Target, the MATH domain and coiled-coil domain-containing protein At2g42465 from Camelineae (possibly one domain of it): MGNHMETQSKNVVHDFIVDPSQEKLMHWIFQHHPETAVKFKLQNQQLRTTYMNILLGIINTLYYKPLHDLSESQLSKASKDLSDLTQVGFNLQWLRLKLRKVCFDRKNHRVSEVRIGELEKQVKKLEVMMSDVKAGLEKEKAKLKNP

Starting design, an 82-residue minibinder: GLDEIIDMALEILKYAKKAGSEDGKEIVALVDELVDEPQGEDDEQLKARAKETLRQAVAILEKMDDEEARRNAAEARRILAQ

Here is the predicted structure of the unmutated complex.
Amino acid sequence: MGNHMETQSKNVVHDFIVDPSQEKLMHWIFQHHPETAVKFKLQNQQLRTTYMNILLGIINTLYYKPLHDLSESQLSKASKDLSDLTQVGFNLQWLRLKLRKVCFDRKNHRVSEVRIGELEKQVKKLEVMMSDVKAGLEKEKAKLKNP
Amino acid sequence: GLDEIIDMALEILKYAKKAGSEDGKEIVALVDELVDEPQGEDDEQLKARAKETLRQAVAILEKMDDEEARRNAAEARRILAQ
Repeated sequence: MGNHMETQSKNVVHDFIVDPSQEKLMHWIFQHHPETAVKFKLQNQQLRTTYMNILLGIINTLYYKPLHDLSESQLSKASKDLSDLTQVGFNLQWLRLKLRKVCFDRKNHRVSEVRIGELEKQVKKLEVMMSDVKAGLEKEKAKLKNP
Repeated sequence: GLDEIIDMALEILKYAKKAGSEDGKEIVALVDELVDEPQGEDDEQLKARAKETLRQAVAILEKMDDEEARRNAAEARRILAQ
């Protein structure tokens, strides 16, 4: 009777079968967002796993990637996946809010990068001006010392 | 829709952080509560809370003697009227 059922590398969290590496994230979801799967009614385990893996992918995109690594296509994909998951019964308003925040922050990060470049150019220009003014000052001081 | 309301709240948050005034700090608190403290809401409940947050932020913005605050308030009112 020692079949391999108990040695499978899969875990069950809230009736979802997930890879063991995802167990911690699954517990985080249901601890902080218990409403997530309350109305999700699909019974087929393969479909349940597929949809949950999509959800975990959205979370990895929105919570665990730095803004400079996020592409427009990754955010567009997250948006489409979020819509699909909501339509099949997940309550993901917490991710919708996060998605809007991440999109907003990424836009502002790009604007800040441009602004930083502009300011760096201004700093360099002012350094040249300061050098020129200092040279002029030393030149005038030399006149008073060696008339 | 809800996304447009949230995006407007985020624009107002950005302005409020830059302003740094006591009115600005009040706006930051309102919008941070909306965005960072989800309440397990359905679509209609979240939309209602987001609208109320935006209305409260508009009321503060309209008291501020600043052109950018007035522009943000006007845009928010346009969105709320939809």

The site is mostly a helical stretch of the target, where basic Arg96, Arg100, Lys101 and Lys107 lie among hydrophobic Trp94, Leu97 and Phe104. The binder lays its first helix along this stretch, with further contacts from its second helix, the following loop and its third helix. All structures and outcomes here are computed by prediction, and none is measured.

Each step edits the incumbent, the best design so far, and is judged against it.

## Step 1: L46V

The binder's Leu46, in the third helix, rests against the target's Gln93 and Leu97. The L46V variant is predicted to have much lower affinity, and the starting design remains the incumbent. No reliable bound arrangement emerges. Valine is shorter and less suited to a helix, so it may fail to reach this patch or to support the helix that presents it.

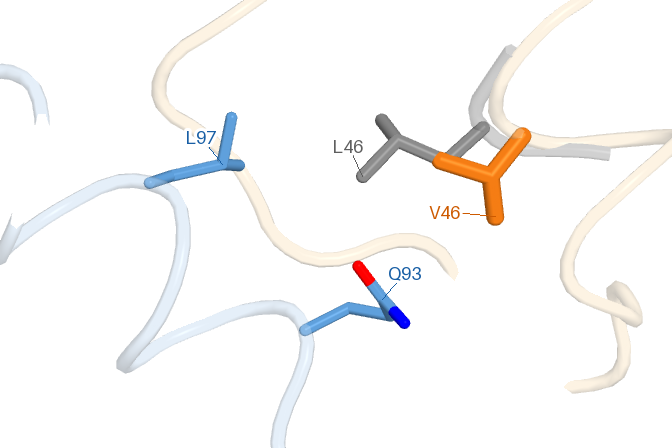
L46V laid onto the earlier pose beside target Gln93 and Leu97, with the old side chain gray, the new one orange and target residues blue. Each close-up shows one of several predicted models, with close polar atoms joined by dashes; some don't hold up in repeat predictions, and the text doesn't count them.

## Step 2: D3S

In the binder's first helix, Asp3 forms a salt bridge with the target's Arg96 and lies against Arg100. Given D3S, predicted binding stays level, and the edit is not kept. The binder docks differently, with Ser3 hydrogen-bonding to the target's Lys101 and Asp105. The tie therefore says little about whether the original pose can spare the aspartate.

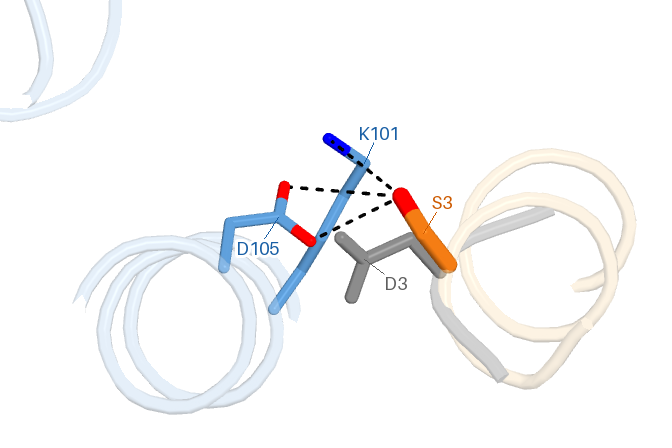
D3S near target Lys101 and Asp105, with the old binder laid onto the new pose.

## Step 3: K51R

Lys51, in the binder's third helix, has no lasting contact with the target. The computed effect of K51R is an improvement, and the variant becomes the incumbent. Arg51 also stays off the target and retains the positive charge, so the contacts do not explain the gain.

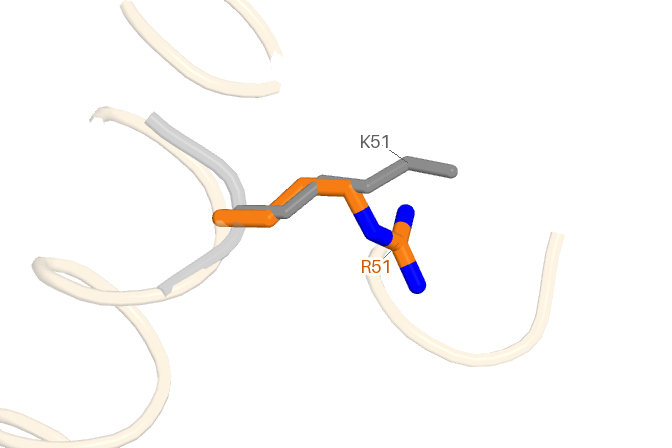
K51R, with no target residue close enough to draw.

## Step 4: K14F

The binder's Lys14, in the first helix, lies against the target's Phe104 and Asn108 and hydrogen-bonds to the latter. K14F appears to have no real effect on modelled binding and is set aside. Phe14 keeps the Phe104 contact but loses Asn108, while the backbone of binder Gly40 gains a hydrogen bond to the target's Asn91. These gains and losses may roughly cancel.

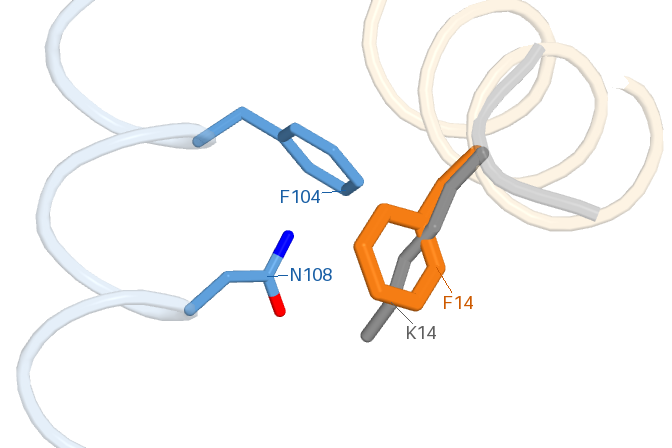
K14F beside target Phe104 and Asn108.

## Step 5: E37N

Glu37 sits in the loop after the binder's second helix, without steady contact with the target. E37N boosts predicted binding and joins K51R in the incumbent. Asn37 makes no steady contact either. The loop may settle better with a shorter, neutral residue, but nothing at the interface confirms this.

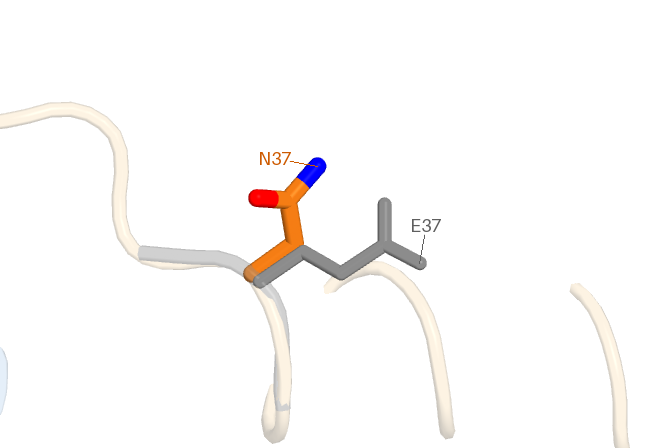
E37N, with no target residue within drawing range.

## Step 6: L34Y

Leu34, in the binder's second helix, only grazes the target's Leu97. L34Y makes for a much worse binder in the prediction and is discarded. The variant has no dependable pose. So large a loss from so light a contact suggests that the leucine helps pack the binder's own helices, a role a bulky ring with a polar tip may fill poorly.

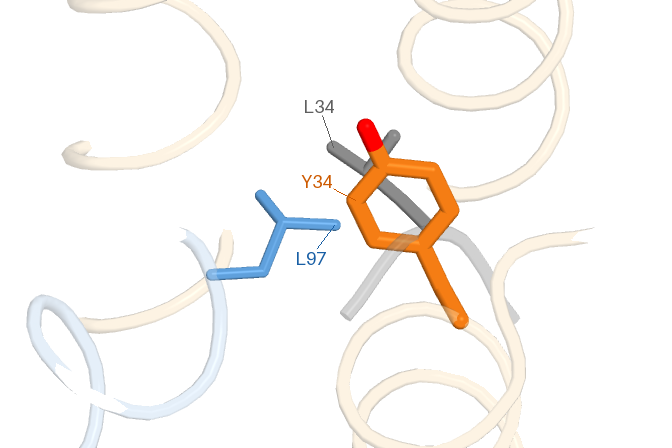
L34Y near target Leu97.

## Step 7: L2W

At the start of the binder's first helix, Leu2 leans on the target's Arg96. L2W is predicted to reduce affinity, so the incumbent stands. Trp2 still touches Arg96 and adds packing and a hydrogen bond with the target's Gln93. Farther along, however, binder Leu10 loses the target's Arg100, and binder Glu11 loses its salt bridge to Lys107. Accommodating the large ring probably shifts the helix, costing more than it gains.

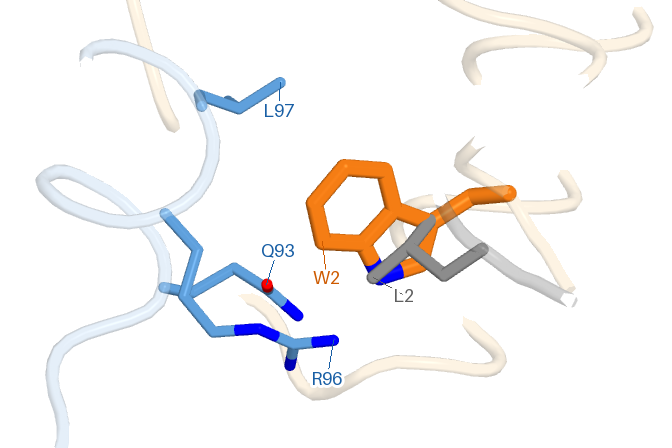
L2W with target Gln93, Arg96 and Leu97.

## Step 8: D7W and G40T

The binder's Asp7, in the first helix, pairs with the target's Arg100, while Gly40, in the loop, brushes the target's Glu35 and Asn91. Given D7W and G40T, predicted binding drops sharply, and neither is kept. Trp7 lies against the target's Cys103, Phe104 and Lys107, and Thr40 against its Glu35. The Arg100 salt bridge is gone, as are the contacts of binder Leu2 and Asp3 with the target's arginines. Losing this charge pairing is a plausible cause, though replacing a flexible loop glycine could also contribute.

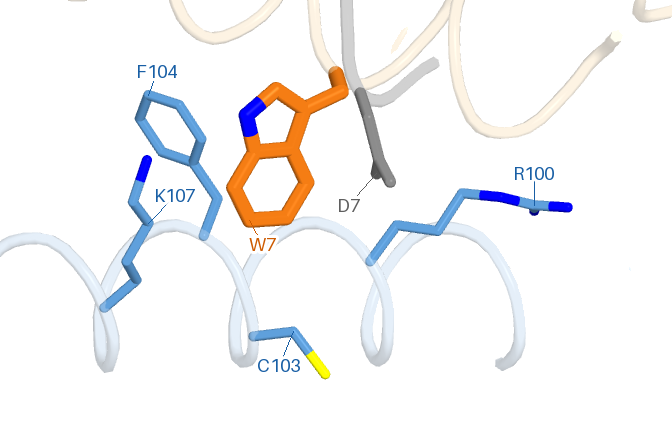
D7W among target Arg100, Cys103, Phe104 and Lys107.

## Step 9: D3P

This edit puts proline in place of binder Asp3, which pairs with the target's Arg96 and touches Arg100. The computed effect of D3P is a large reduction, and it is dropped. Pro3 hardly reaches Arg100 and cannot form the salt bridge. Binder Leu2 also loses the target's Arg96 and Glu11 its bridge to Lys107, although Pro38 gains contact with the target's Leu97. Since serine scraped a tie by docking differently, lost charge may be only part of the cause, with proline's rigid backbone perhaps disturbing the start of the helix.

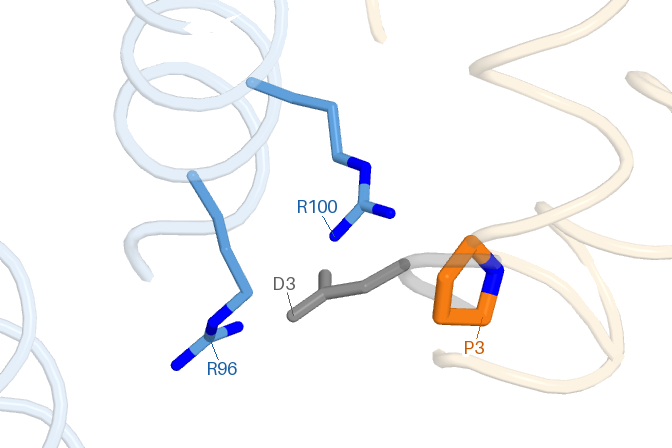
D3P beside target Arg96 and Arg100.

## Step 10: L10S

Midway along the binder's first helix, Leu10 sits against the target's Arg100 and Phe104. L10S appears to impair modelled binding severely and is not carried forward. The prediction yields no convincing complex. Leucine can cover both the aromatic ring and the hydrocarbon stem of the arginine, whereas small, polar serine probably leaves a gap in the middle of the interface.

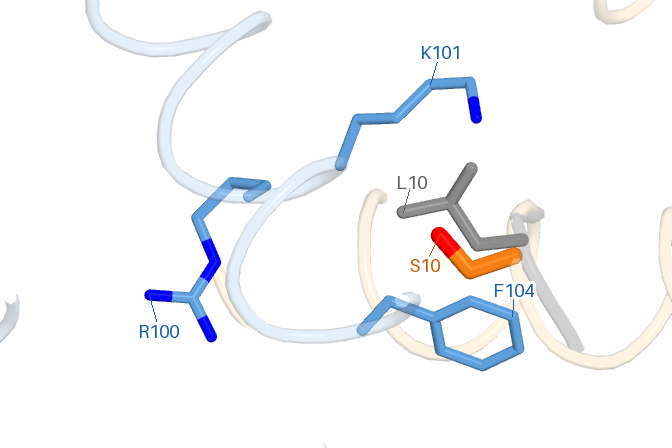
L10S laid onto the earlier pose, near target Arg100, Lys101 and Phe104.

## Step 11: E11M

The binder's neighbouring Glu11 touches the target's Phe104 and forms a salt bridge with Lys107. E11M does not appreciably alter predicted binding, and the incumbent is unchanged. Met11 has no salt bridge and only skims Phe104. The pairing with Lys107 seems to be worth little, as is common for charge pairs exposed to water.

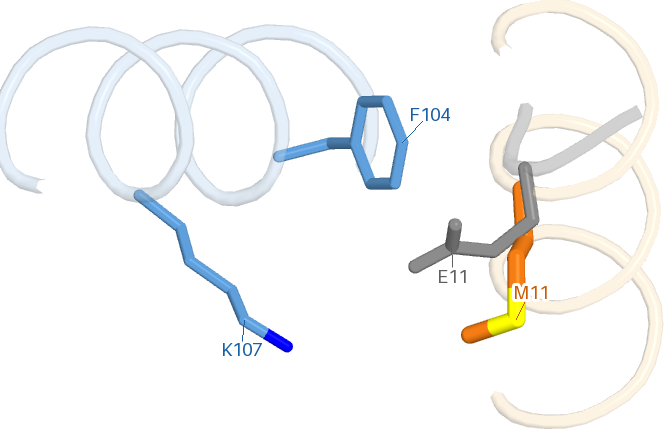
E11M with target Phe104 and Lys107.

## Step 12: E11W

Tryptophan now replaces the same binder Glu11, with its contacts to the target's Phe104 and Lys107. E11W makes for an essentially unchanged binder in the prediction, so glutamate stays. Trp11 rests on Phe104 without the salt bridge. With acidic, flexible hydrophobic and aromatic side chains all faring alike, this looks like a permissive edge position.

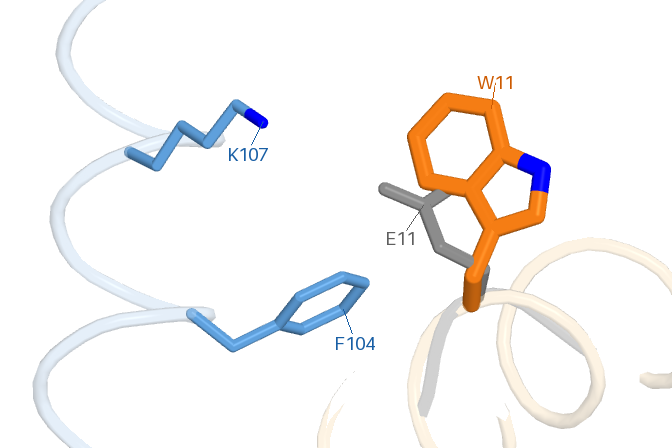
E11W with target Phe104 and Lys107.

## Step 13: L34K and L46M

Both binder leucines meet the target's Leu97, Leu34 lightly and Leu46 more fully, and Leu46 also touches Gln93. The variant with L34K and L46M is predicted to lose much of its affinity and is discarded. It finds no trustworthy pose. Lysine may put a charge into hydrophobic packing, and methionine may fit less snugly than leucine. Each position has already proved sensitive alone, so the loss cannot be assigned to either edit.

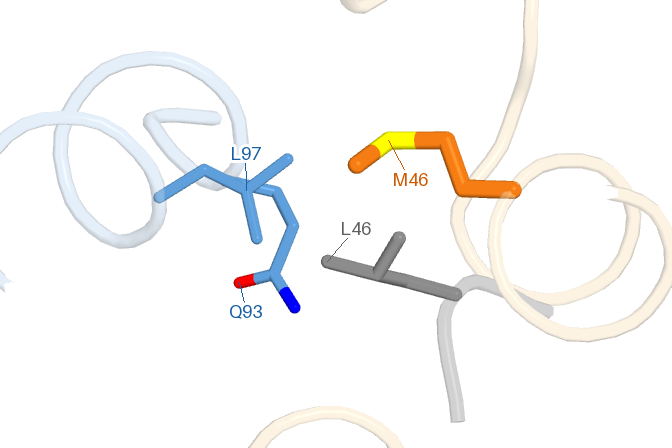
L46M beside target Gln93 and Leu97.

## Step 14: D3K and E41R

Binder Asp3 faces the target's Arg96 and Arg100, and Glu41, in the loop, makes a backbone hydrogen bond to the target's Asn91. Given D3K and E41R, predicted binding falls steeply, and the incumbent holds. No bound pose is assigned with confidence. Both edits turn an acid into a base near a positively charged site, so repulsion is a likely reason, though their shares are unknown.

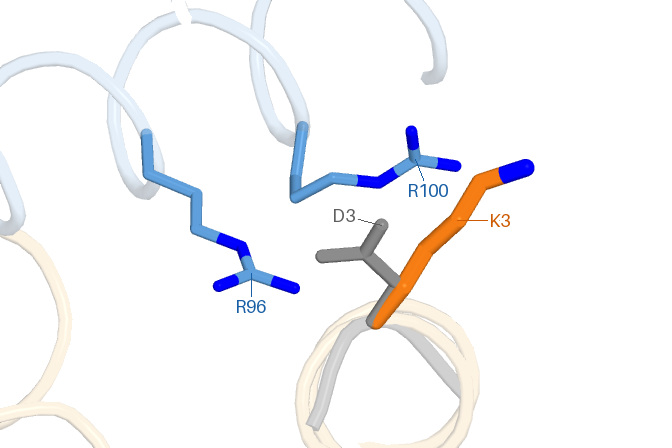
D3K laid onto the earlier pose, near target Arg96 and Arg100.

## Step 15: D3P and L46N

These edits replace binder Asp3, the partner of the target's Arg96, and Leu46, which covers the target's Gln93 and Leu97. The computed effect of D3P with L46N is a large reduction, and neither is retained. The docking is again unresolved. D3P alone already causes a large predicted loss, so this step cannot establish the cost of Asn46, although a short polar side chain seems a poor partner for Leu97.

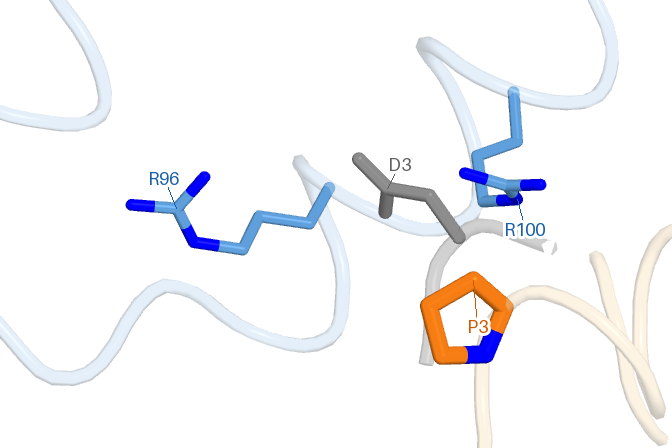
D3P near target Arg96 and Arg100.

## Step 16: I12V and E41L

Ile12, in the binder's first helix, has no steady target contact, and loop residue Glu41 hydrogen-bonds through its backbone to the target's Asn91. Together, I12V and E41L appear to improve modelled binding, and both enter the incumbent.

Val12 remains off the target, while the backbone of Leu41 bonds to the target's Gln93 instead. Binder Val35 gains packing with the target's Leu97, and Pro38 with Gln93. In exchange, binder Leu2 loses Arg96, Glu11 loses its bridge to Lys107, and Lys17 comes near the target's like-charged Lys101. Closer seating of the second helix and loop may outweigh these costs, but neither edit can be credited alone.

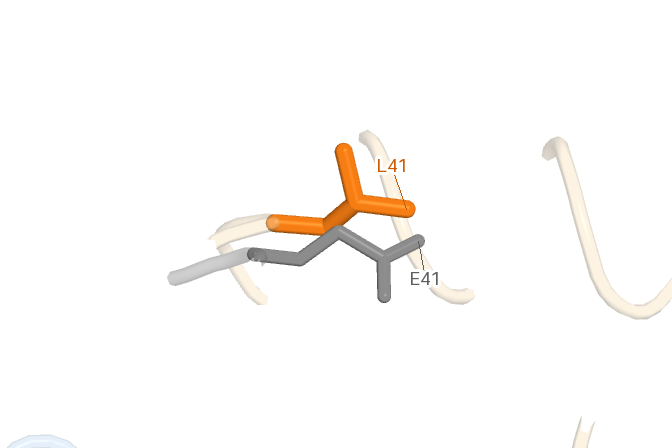
E41L, with no target residue near enough to be drawn.

## Step 17: E33D and D43E

Binder Glu33, in the second helix, makes no steady target contact. Asp43, in the third, hydrogen-bonds to the target's Gln93 and in this incumbent also pairs with Arg96. E33D with D43E leaves predicted binding about the same, and the pair is not adopted. Asp33 stays clear of the target and Glu43 preserves both interactions, though binder Pro38 and Leu41 lose their contacts with Gln93. Either acid seems able to serve at position 43.

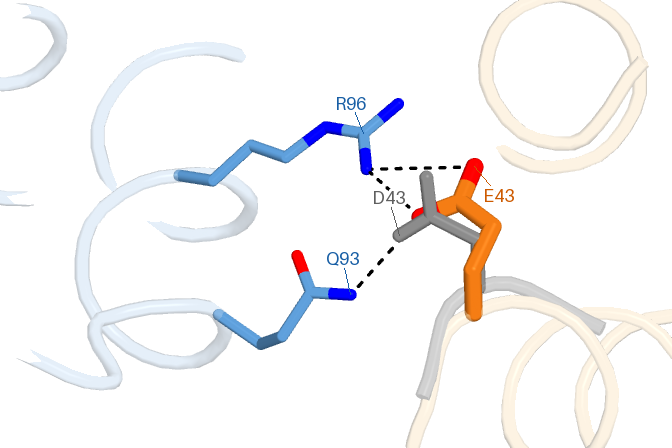
D43E with target Gln93 and Arg96.

## Step 18: L13Q

Leu13, in the binder's first helix, is only just in contact with the target's Lys101. L13Q makes for neither a better nor a worse binder in the prediction and is not kept. Gln13 touches Lys101 just as lightly, which suggests that the interface depends little on a hydrophobic side chain here.

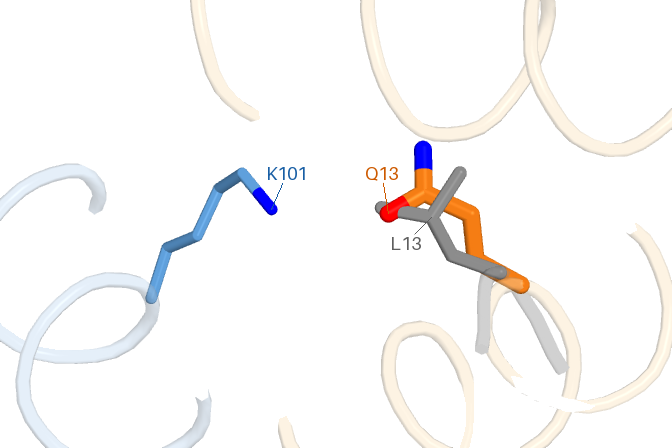
L13Q beside target Lys101.

## The resulting design

The best design is the incumbent from step 16, carrying I12V, E37N, E41L and K51R. It is predicted to bind far better than the starting design, with a confidently modelled interface.

Final sequence: GLDEIIDMALEVLKYAKKAGSEDGKEIVALVDELVDNPQGLDDEQLKARARETLRQAVAILEKMDDEEARRNAAEARRILAQ

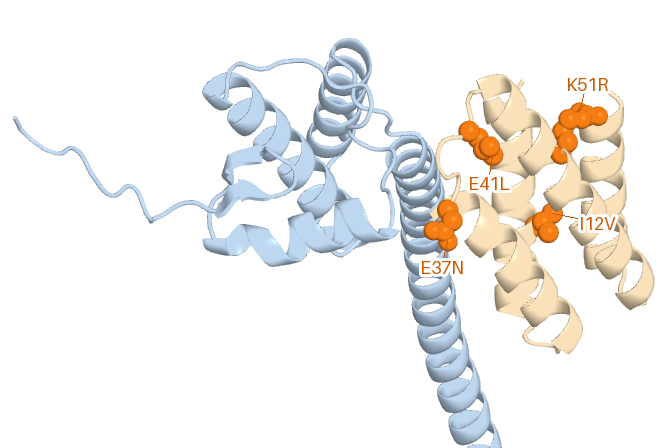
The final complex, with the target pale blue, the binder pale orange and the side chains that differ from the start as orange spheres.

## What this target wants

The predictions favor acids facing the target's arginines, with well-fitted aliphatic side chains alongside. Binder Asp3 pairs with Arg96 and Arg100, Asp7 with Arg100, and an aspartate or glutamate at 43 with Arg96 while hydrogen-bonding to Gln93. Leucine is favored at binder position 10, against the target's Arg100, Lys101 and Phe104, at 46, against Gln93 and Leu97, and at 34, probably for structural support. The binder's Ile6, Val35 and Pro38 complete the cover around the target's Leu97, though they are never varied.

Binder positions 11, 13 and 14 tolerate the replacements tried, and added aromatic rings at 11 or 14 bring no predicted gain. The retained edits act away from the target or touch it through the backbone, so the loop and scaffold deserve attention too.

The predictions argue against shrinking binder Leu10 or Leu46, placing large rings at 2 or 34, and putting proline at 3. On the weaker evidence of paired edits, they also disfavor giving up Asp7 or turning the binder's acids into bases near this positively charged site.